Researcher: The target is the endoribonuclease YbeY from Verrucomicrobiota: MSQIQLEINNRYKQLLDPESATVTLFTAIEASGHFPIQSGELSIVFVGDPEIGQIHDDFMDDPSPTDVITFPADPEMDFAGEIIVSVDHAIRKSKELDLPLTRELSLYLVHGWLHLAGYDDLNEADRAEMRKAEQIALDLIDAHGAPVDFKLA

The starting binder is a nanobody, numbered sequentially along its chain: EVQLVESGGGLVQAGGSLRLFCAASGFTFTDFVMAWLRQAPGKRREWVAYITTRGRPKYADSVRDRFTISRDNAKNTVSLQMNSLKPEDTAIYFCAALKIYRSSGSSSLRFSMHWGQGTQVTVSS

Predicted complex (target, then binder):
Amino acid sequence: MSQIQLEINNRYKQLLDPESATVTLFTAIEASGHFPIQSGELSIVFVGDPEIGQIHDDFMDDPSPTDVITFPADPEMDFAGEIIVSVDHAIRKSKELDLPLTRELSLYLVHGWLHLAGYDDLNEADRAEMRKAEQIALDLIDAHGAPVDFKLA
Amino acid sequence: EVQLVESGGGLVQAGGSLRLFCAASGFTFTDFVMAWLRQAPGKRREWVAYITTRGRPKYADSVRDRFTISRDNAKNTVSLQMNSLKPEDTAIYFCAALKIYRSSGSSSLRFSMHWGQGTQVTVSS
């Protein structure tokens, strides 16, 4: 039985029905047992650059947009954490790298999960471990068998 | 050892005032954003106010113009002045210390967060 209850809030109008893709993605990661996180509600929020920049500014006095913001678990509140991703950022980066939007957006969600699982990327060695874990997680998602597909209108 | 100790809670009539204090130790206080959160019975913990490392305050809409957050970096304290209190302000109030980490290989952010034990505020009608 899953110990994570997903709460998905899509605030990005052009992103079509991301709930199924998000559930599939995190179900694959959780089922693998490779990257355990705290049990409870995991909040996932899809936003644009203006909204993620506002969150950044509210806490850091810096309105520049970011790709992912991760808030930590609170076990006393049955809260597993929150992952906020910019769909705008994913669109730009996917075009820059000539990769599908699904791959880029999946990477942001994986990155947030890995932070909650205790991975970090503040130095070169930690970043290398994070990148290995990201690739393992993406491979697990691909192998899980159910499709993950993020679509724009 | 990180410690956050809240004080100043109590029982007050609607329309009254309270001032909460949080004493911090065990970390470099000036590196942290300081915050107050609250939890009413049967509800999730919610953000009330925070004050950045540069001293810029931010408030939830429900408390704007009634509450004032401040920090004293010399004493390692943060306070919350609560005026014009309403019964819906009844909650356990928690002090929190947040540090933000920027990824060196992307634009991602993550927070680390420490909590106090909380202090009860009860506003009678």

How does it sit?

Modeller: All structures and binding changes here are a computational model's assessment of predicted interfaces, not measurements. In CDR3, L109 and F111 pair backbones with the target strand carrying V68 and T70, while R102 and R110 form salt bridges with target D62 and D120. CDR2 faces the target's acidic D57, D58 and D61, and framework arginines reach further acids.

Researcher: What does T52N do in CDR2?

Modeller: Predicted affinity is much higher. Asparagine keeps threonine's hydrogen bond to target D61 but no longer rests against that residue, and neither does binder R56. Binder Y50 also loses a bond to the target's D58 backbone. These contacts don't explain the gain. This candidate becomes the baseline.

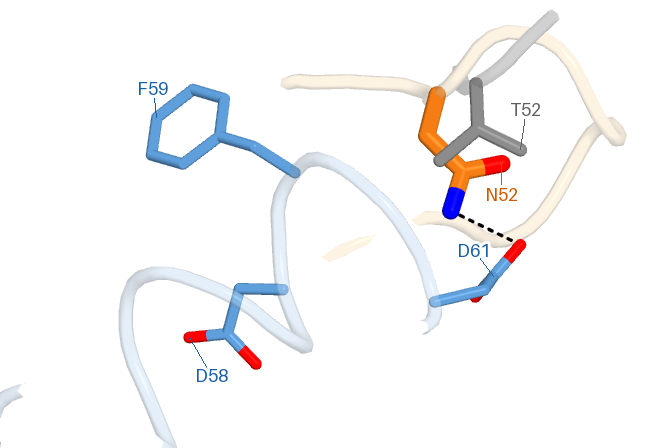
T52N beside target D58, F59 and D61, with the old side chain gray, the new one orange and target residues blue. Each close-up shows one of several predicted models, with close polar atoms joined by dashes; the text follows the consensus of the predictions, so the two can differ.

Researcher: And S104N/R110Q in CDR3?

Modeller: It underperforms badly in silico. Binder S104 hydrogen-bonds to target D121 and R127, while R110 lies against target H115 and pairs with D120. The candidate cannot be placed reliably. Losing arginine's charge may matter, but neither replacement is isolated.

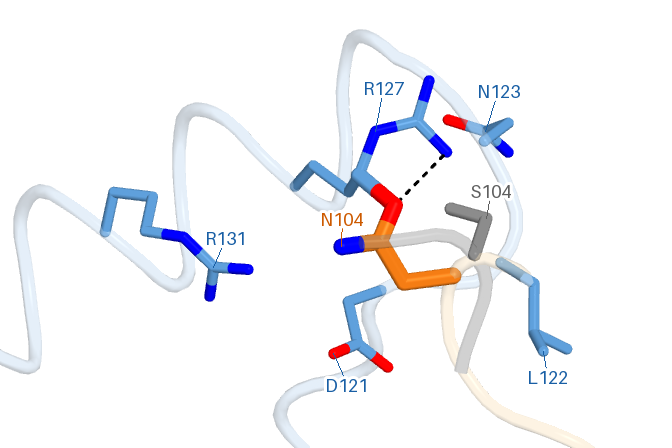
S104N with target D121, L122, N123 and R127.

Researcher: How about S106T?

Modeller: Predicted affinity is essentially unchanged. This CDR3 serine only grazes target D67, H111, D121 and R131, and threonine just brushes D67 and D121. The baseline keeps serine.

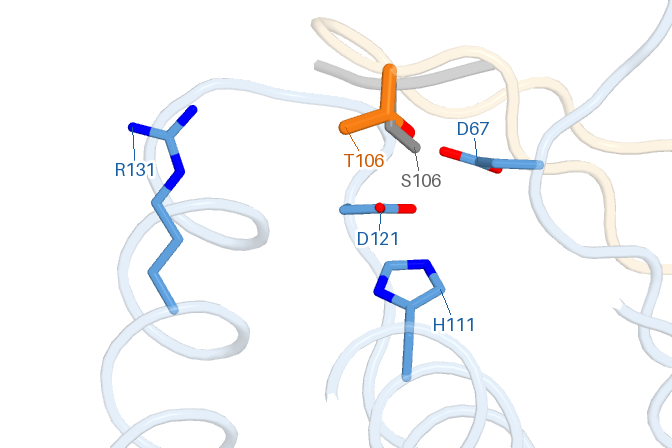
S106T near target D67, H111, D121 and R131.

Researcher: What happens with R102K?

Modeller: The candidate ties with the baseline in silico, so arginine stays. Lysine trades a hydrogen bond to target H56 for packing against M60 and preserves the D62 salt bridge, suggesting either positive side chain serves.

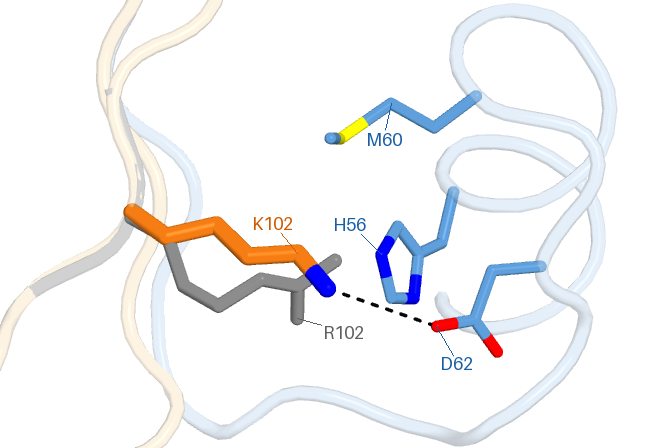
R102K with target H56, M60 and D62.

Researcher: What about S106G?

Modeller: It is predicted to strengthen binding and joins the baseline. Serine's glancing contacts give way to no lasting ones, and binder S103 and S107 lose hydrogen bonds to target D121 and the D67 backbone, respectively. Glycine may let the loop bend more comfortably, though the contacts themselves offer no explanation.

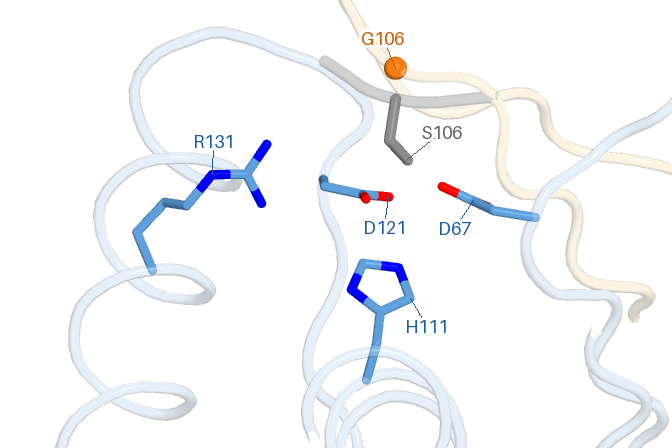
S106G near target D67, H111, D121 and R131.

Researcher: How does Y50K/S108I fare?

Modeller: Predicted affinity is far lower. In the baseline, Y50 in CDR2 lies against target D58 and F59, and S108 in CDR3 hydrogen-bonds to target D67 and H111. No dependable arrangement emerges for the candidate. Losing the ring or crowding serine's site could be responsible.

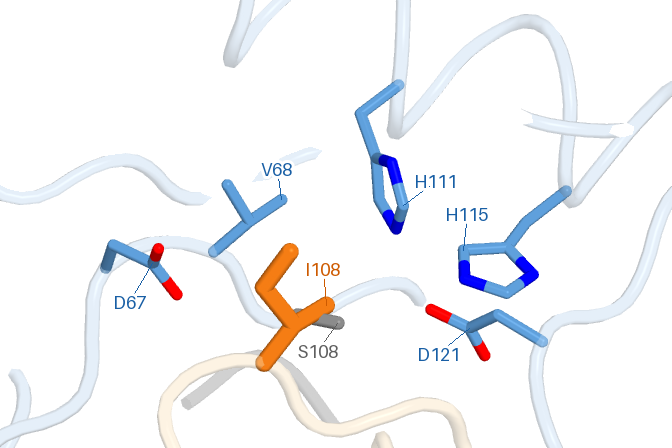
S108I among target D67, V68, H111 and H115.

Researcher: And R102S/L109T?

Modeller: This pair is predicted to weaken binding greatly. Serine loses arginine's links to target H56 and D62. Threonine keeps the strand pairing and hydrogen-bonds to target H56, but gives up leucine's packing against T66 and I69. Binder S104 loses contacts too, so the cost may be spread along CDR3.

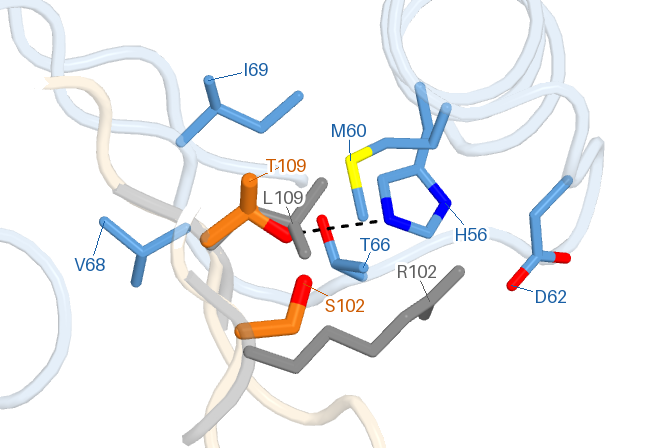
R102S/L109T with target H56, D62, T66 and I69.

Researcher: What comes of Y50K/R102T?

Modeller: In silico, it underperforms by a wide margin. Lysine still touches target F59 but drops tyrosine's hydrogen bond and packing with D58. Threonine only skims target M60 and L122, leaving H56 and D62 behind. Either loss could matter.

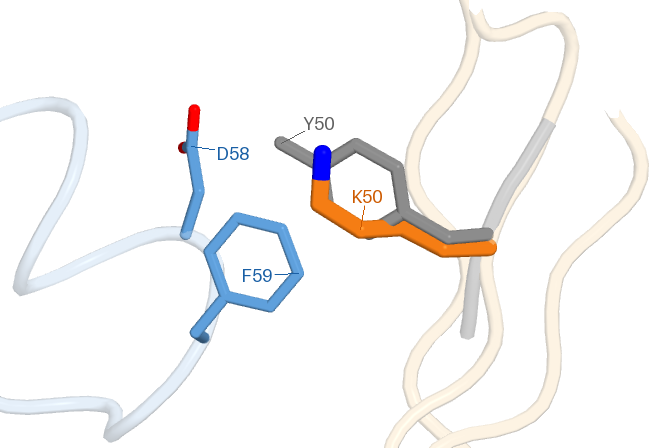
Y50K beside target D58 and F59.

Researcher: What does R54N do?

Modeller: Predicted affinity holds level, and arginine stays. Its salt bridge from CDR2 to target D61 becomes a hydrogen bond, so a neutral polar partner seems sufficient here.

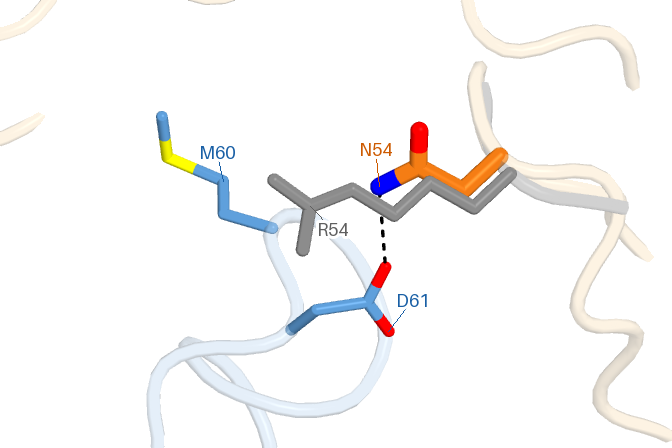
R54N beside target M60 and D61.

Researcher: How about N52D/S108A?

Modeller: The candidate has much lower predicted affinity, and its placement is uncertain. Aspartate puts a negative charge where binder N52 bonds to target D61, and alanine removes the hydroxyl that bonds to target H111. Both are plausible causes.

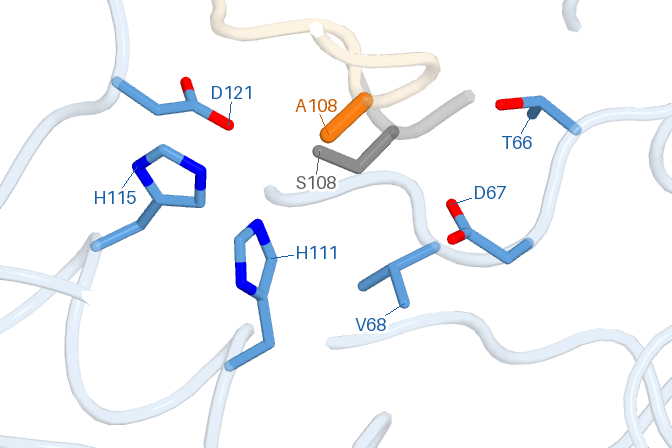
S108A among target D67, V68, H111 and H115.

Researcher: And R56D?

Modeller: It is predicted to weaken binding sharply. This CDR2 arginine forms salt bridges with target D57 and D61, whereas aspartate sets a like charge beside D61. Turning attraction into repulsion probably outweighs the new framework packing against target E41 and F71.

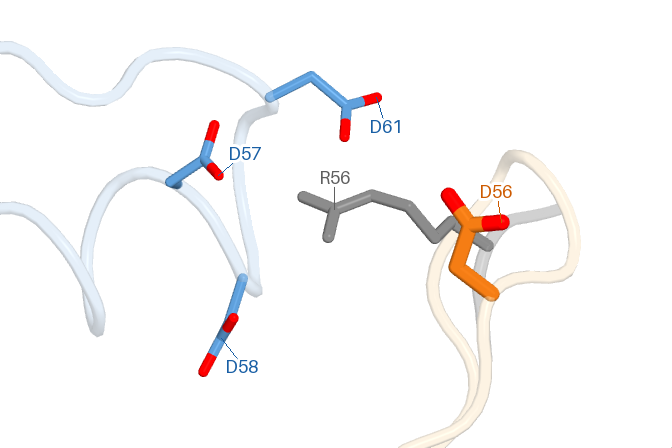
R56D with target D57, D58 and D61.

Researcher: What happens with Y101P?

Modeller: Predicted affinity is far lower. Tyrosine leans on target L122, and the proline candidate has no trustworthy bound structure. Proline removes the aromatic ring and restricts the backbone, which may distort CDR3.

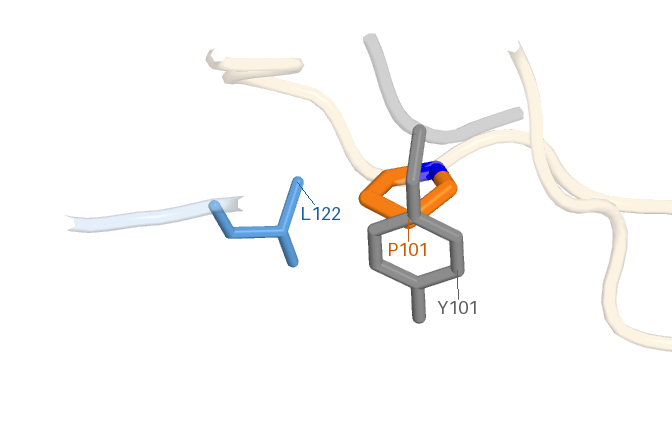
Y101P beside target L122.

Researcher: What about G105T?

Modeller: It makes no appreciable difference in silico, so glycine stays. Threonine turns a faint touch on target R127 into packing, while the backbones of binder S104 and S108 lose bonds to target R127 and D67. These effects may cancel.

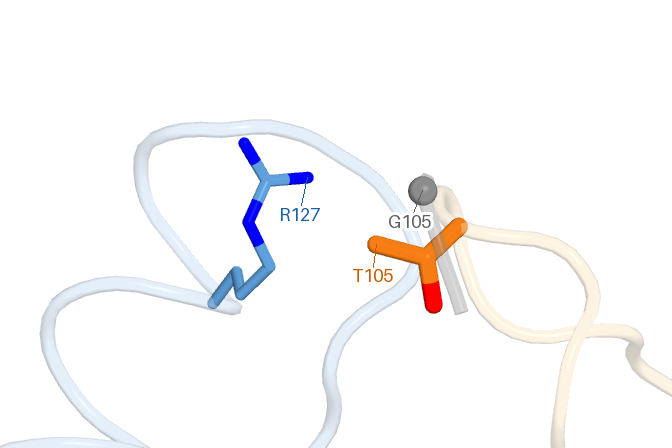
G105T beside target R127.

Researcher: How does N52T/S104P compare?

Modeller: It underperforms heavily in silico. Threonine keeps the bond to target D61 but loses the F59 packing that asparagine has in this baseline. Proline touches target L122 without serine's bonds to D121 and R127. Undoing T52N probably contributes, and proline may add to the cost.

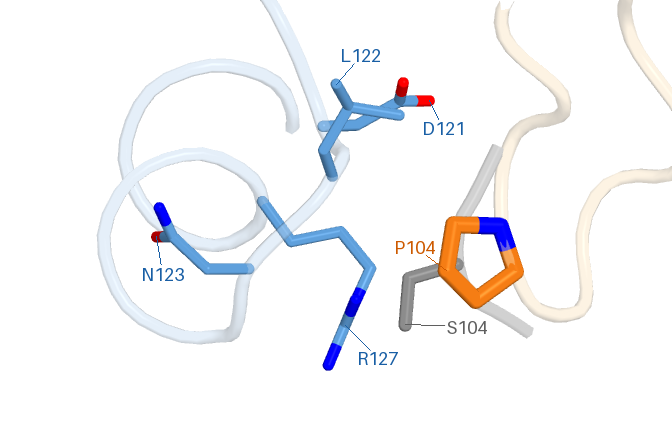
S104P with target D121, L122, N123 and R127.

Researcher: And L109W?

Modeller: Tryptophan is predicted to weaken binding substantially. It retains the strand pairing and contact with target H56 and T66 but loses I69, and binder R102 loses its salt bridge to target D62. The ring seems too bulky for leucine's niche.

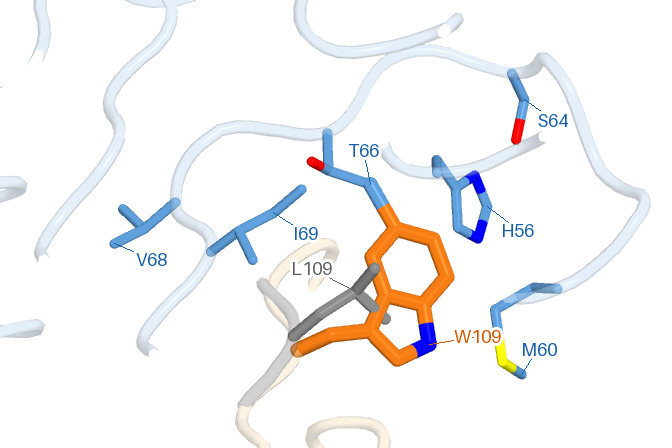
L109W among target H56, M60, T66 and I69.

Researcher: What does S104Q do?

Modeller: Predicted affinity is about the same, and the baseline stands. Glutamine preserves the backbone's bonds to target D121 and R127, exchanging serine's side-chain bond to R127 for one to the target's E124 backbone. The hydroxyl appears dispensable.

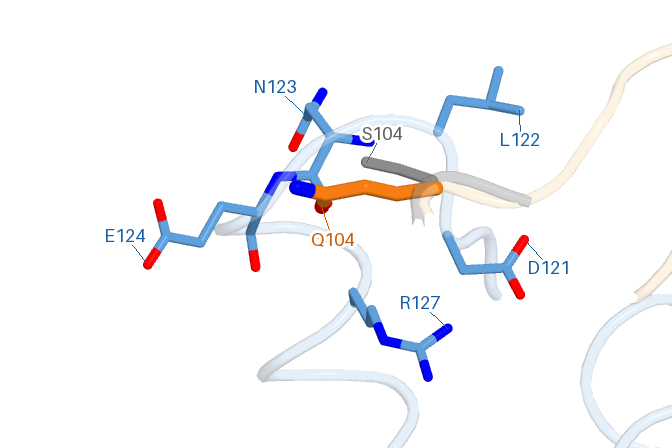
S104Q with target D121, N123, E124 and R127.

Researcher: How about S103G/S104P?

Modeller: Predicted affinity is lower. Binder position 103 hardly meets target D121 either way. Proline rests against target D121 and R127 without serine's hydrogen bonds, and binder S107 and S108 lose bonds to target D67 and H111. Proline's rigidity and missing backbone NH are suspects, though it never appears alone.

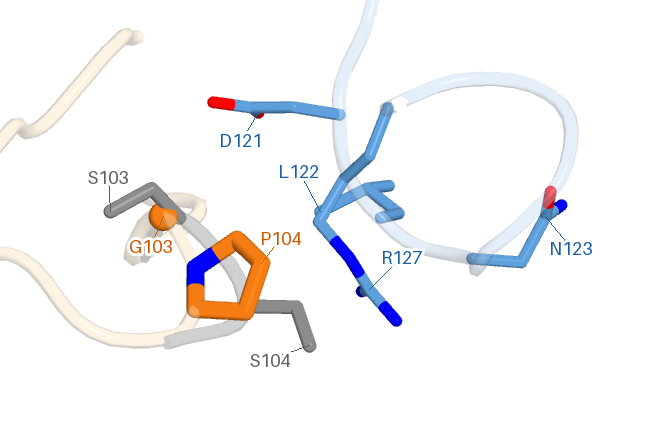
S103G/S104P with target D121, L122, N123 and R127.

Researcher: And S104L/F111I?

Modeller: This candidate outperforms the baseline in silico and replaces it. Leucine lacks serine's hydroxyl but keeps the backbone bonds to target D121 and R127, and lies against N123, E124 and R127. Isoleucine retains phenylalanine's contacts with target F59, I69, T70 and F71 and adds P72, while binder L98 now meets target F59. Better packing may explain the gain, but neither replacement can take sole credit.

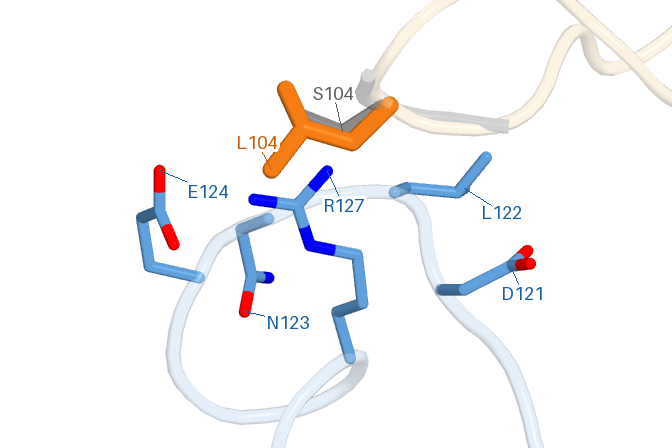
S104L with target D121, N123, E124 and R127.

Researcher: Which design is best overall?

Modeller: T52N/S104L/S106G/F111I, whose predicted affinity is far higher than the start's and whose interface is confidently modelled: EVQLVESGGGLVQAGGSLRLFCAASGFTFTDFVMAWLRQAPGKRREWVAYINTRGRPKYADSVRDRFTISRDNAKNTVSLQMNSLKPEDTAIYFCAALKIYRSLGGSSLRISMHWGQGTQVTVSS

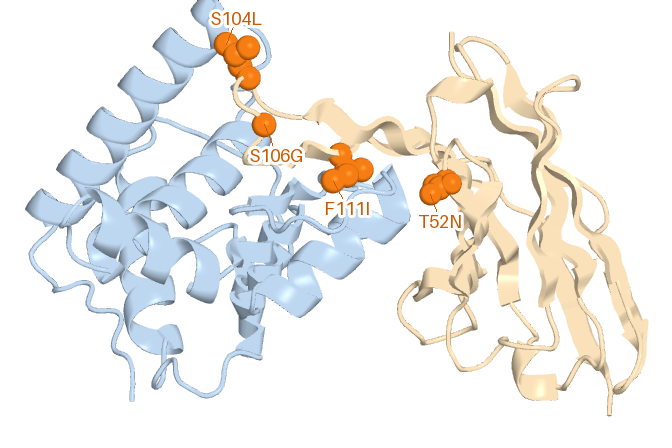
The final complex, with the target pale blue, the binder pale orange and side chains that differ from the start as orange spheres.

Researcher: What does this target want from a binder?

Modeller: Against the target's acidic D57, D58 and D61, the predictions favor a CDR2 with asparagine at 52 and positive charge at 56, while 54 can be neutral and polar. In CDR3, they favor arginine or lysine at 102, tyrosine over proline at 101, and glycine at 106.

Binder positions 109 and 111 anchor the strand pairing, with leucine and isoleucine packing around target I69 in the best design. Binder 104 accepts serine, glutamine or leucine, all preserving its backbone bonds, though leucine is seen only alongside F111I. Keeping binder Y50, S108 and R110 also looks prudent, on evidence from paired replacements only.

The predictions disfavor acids facing target D61, tryptophan at binder 109, and proline at binder 101 and probably 104.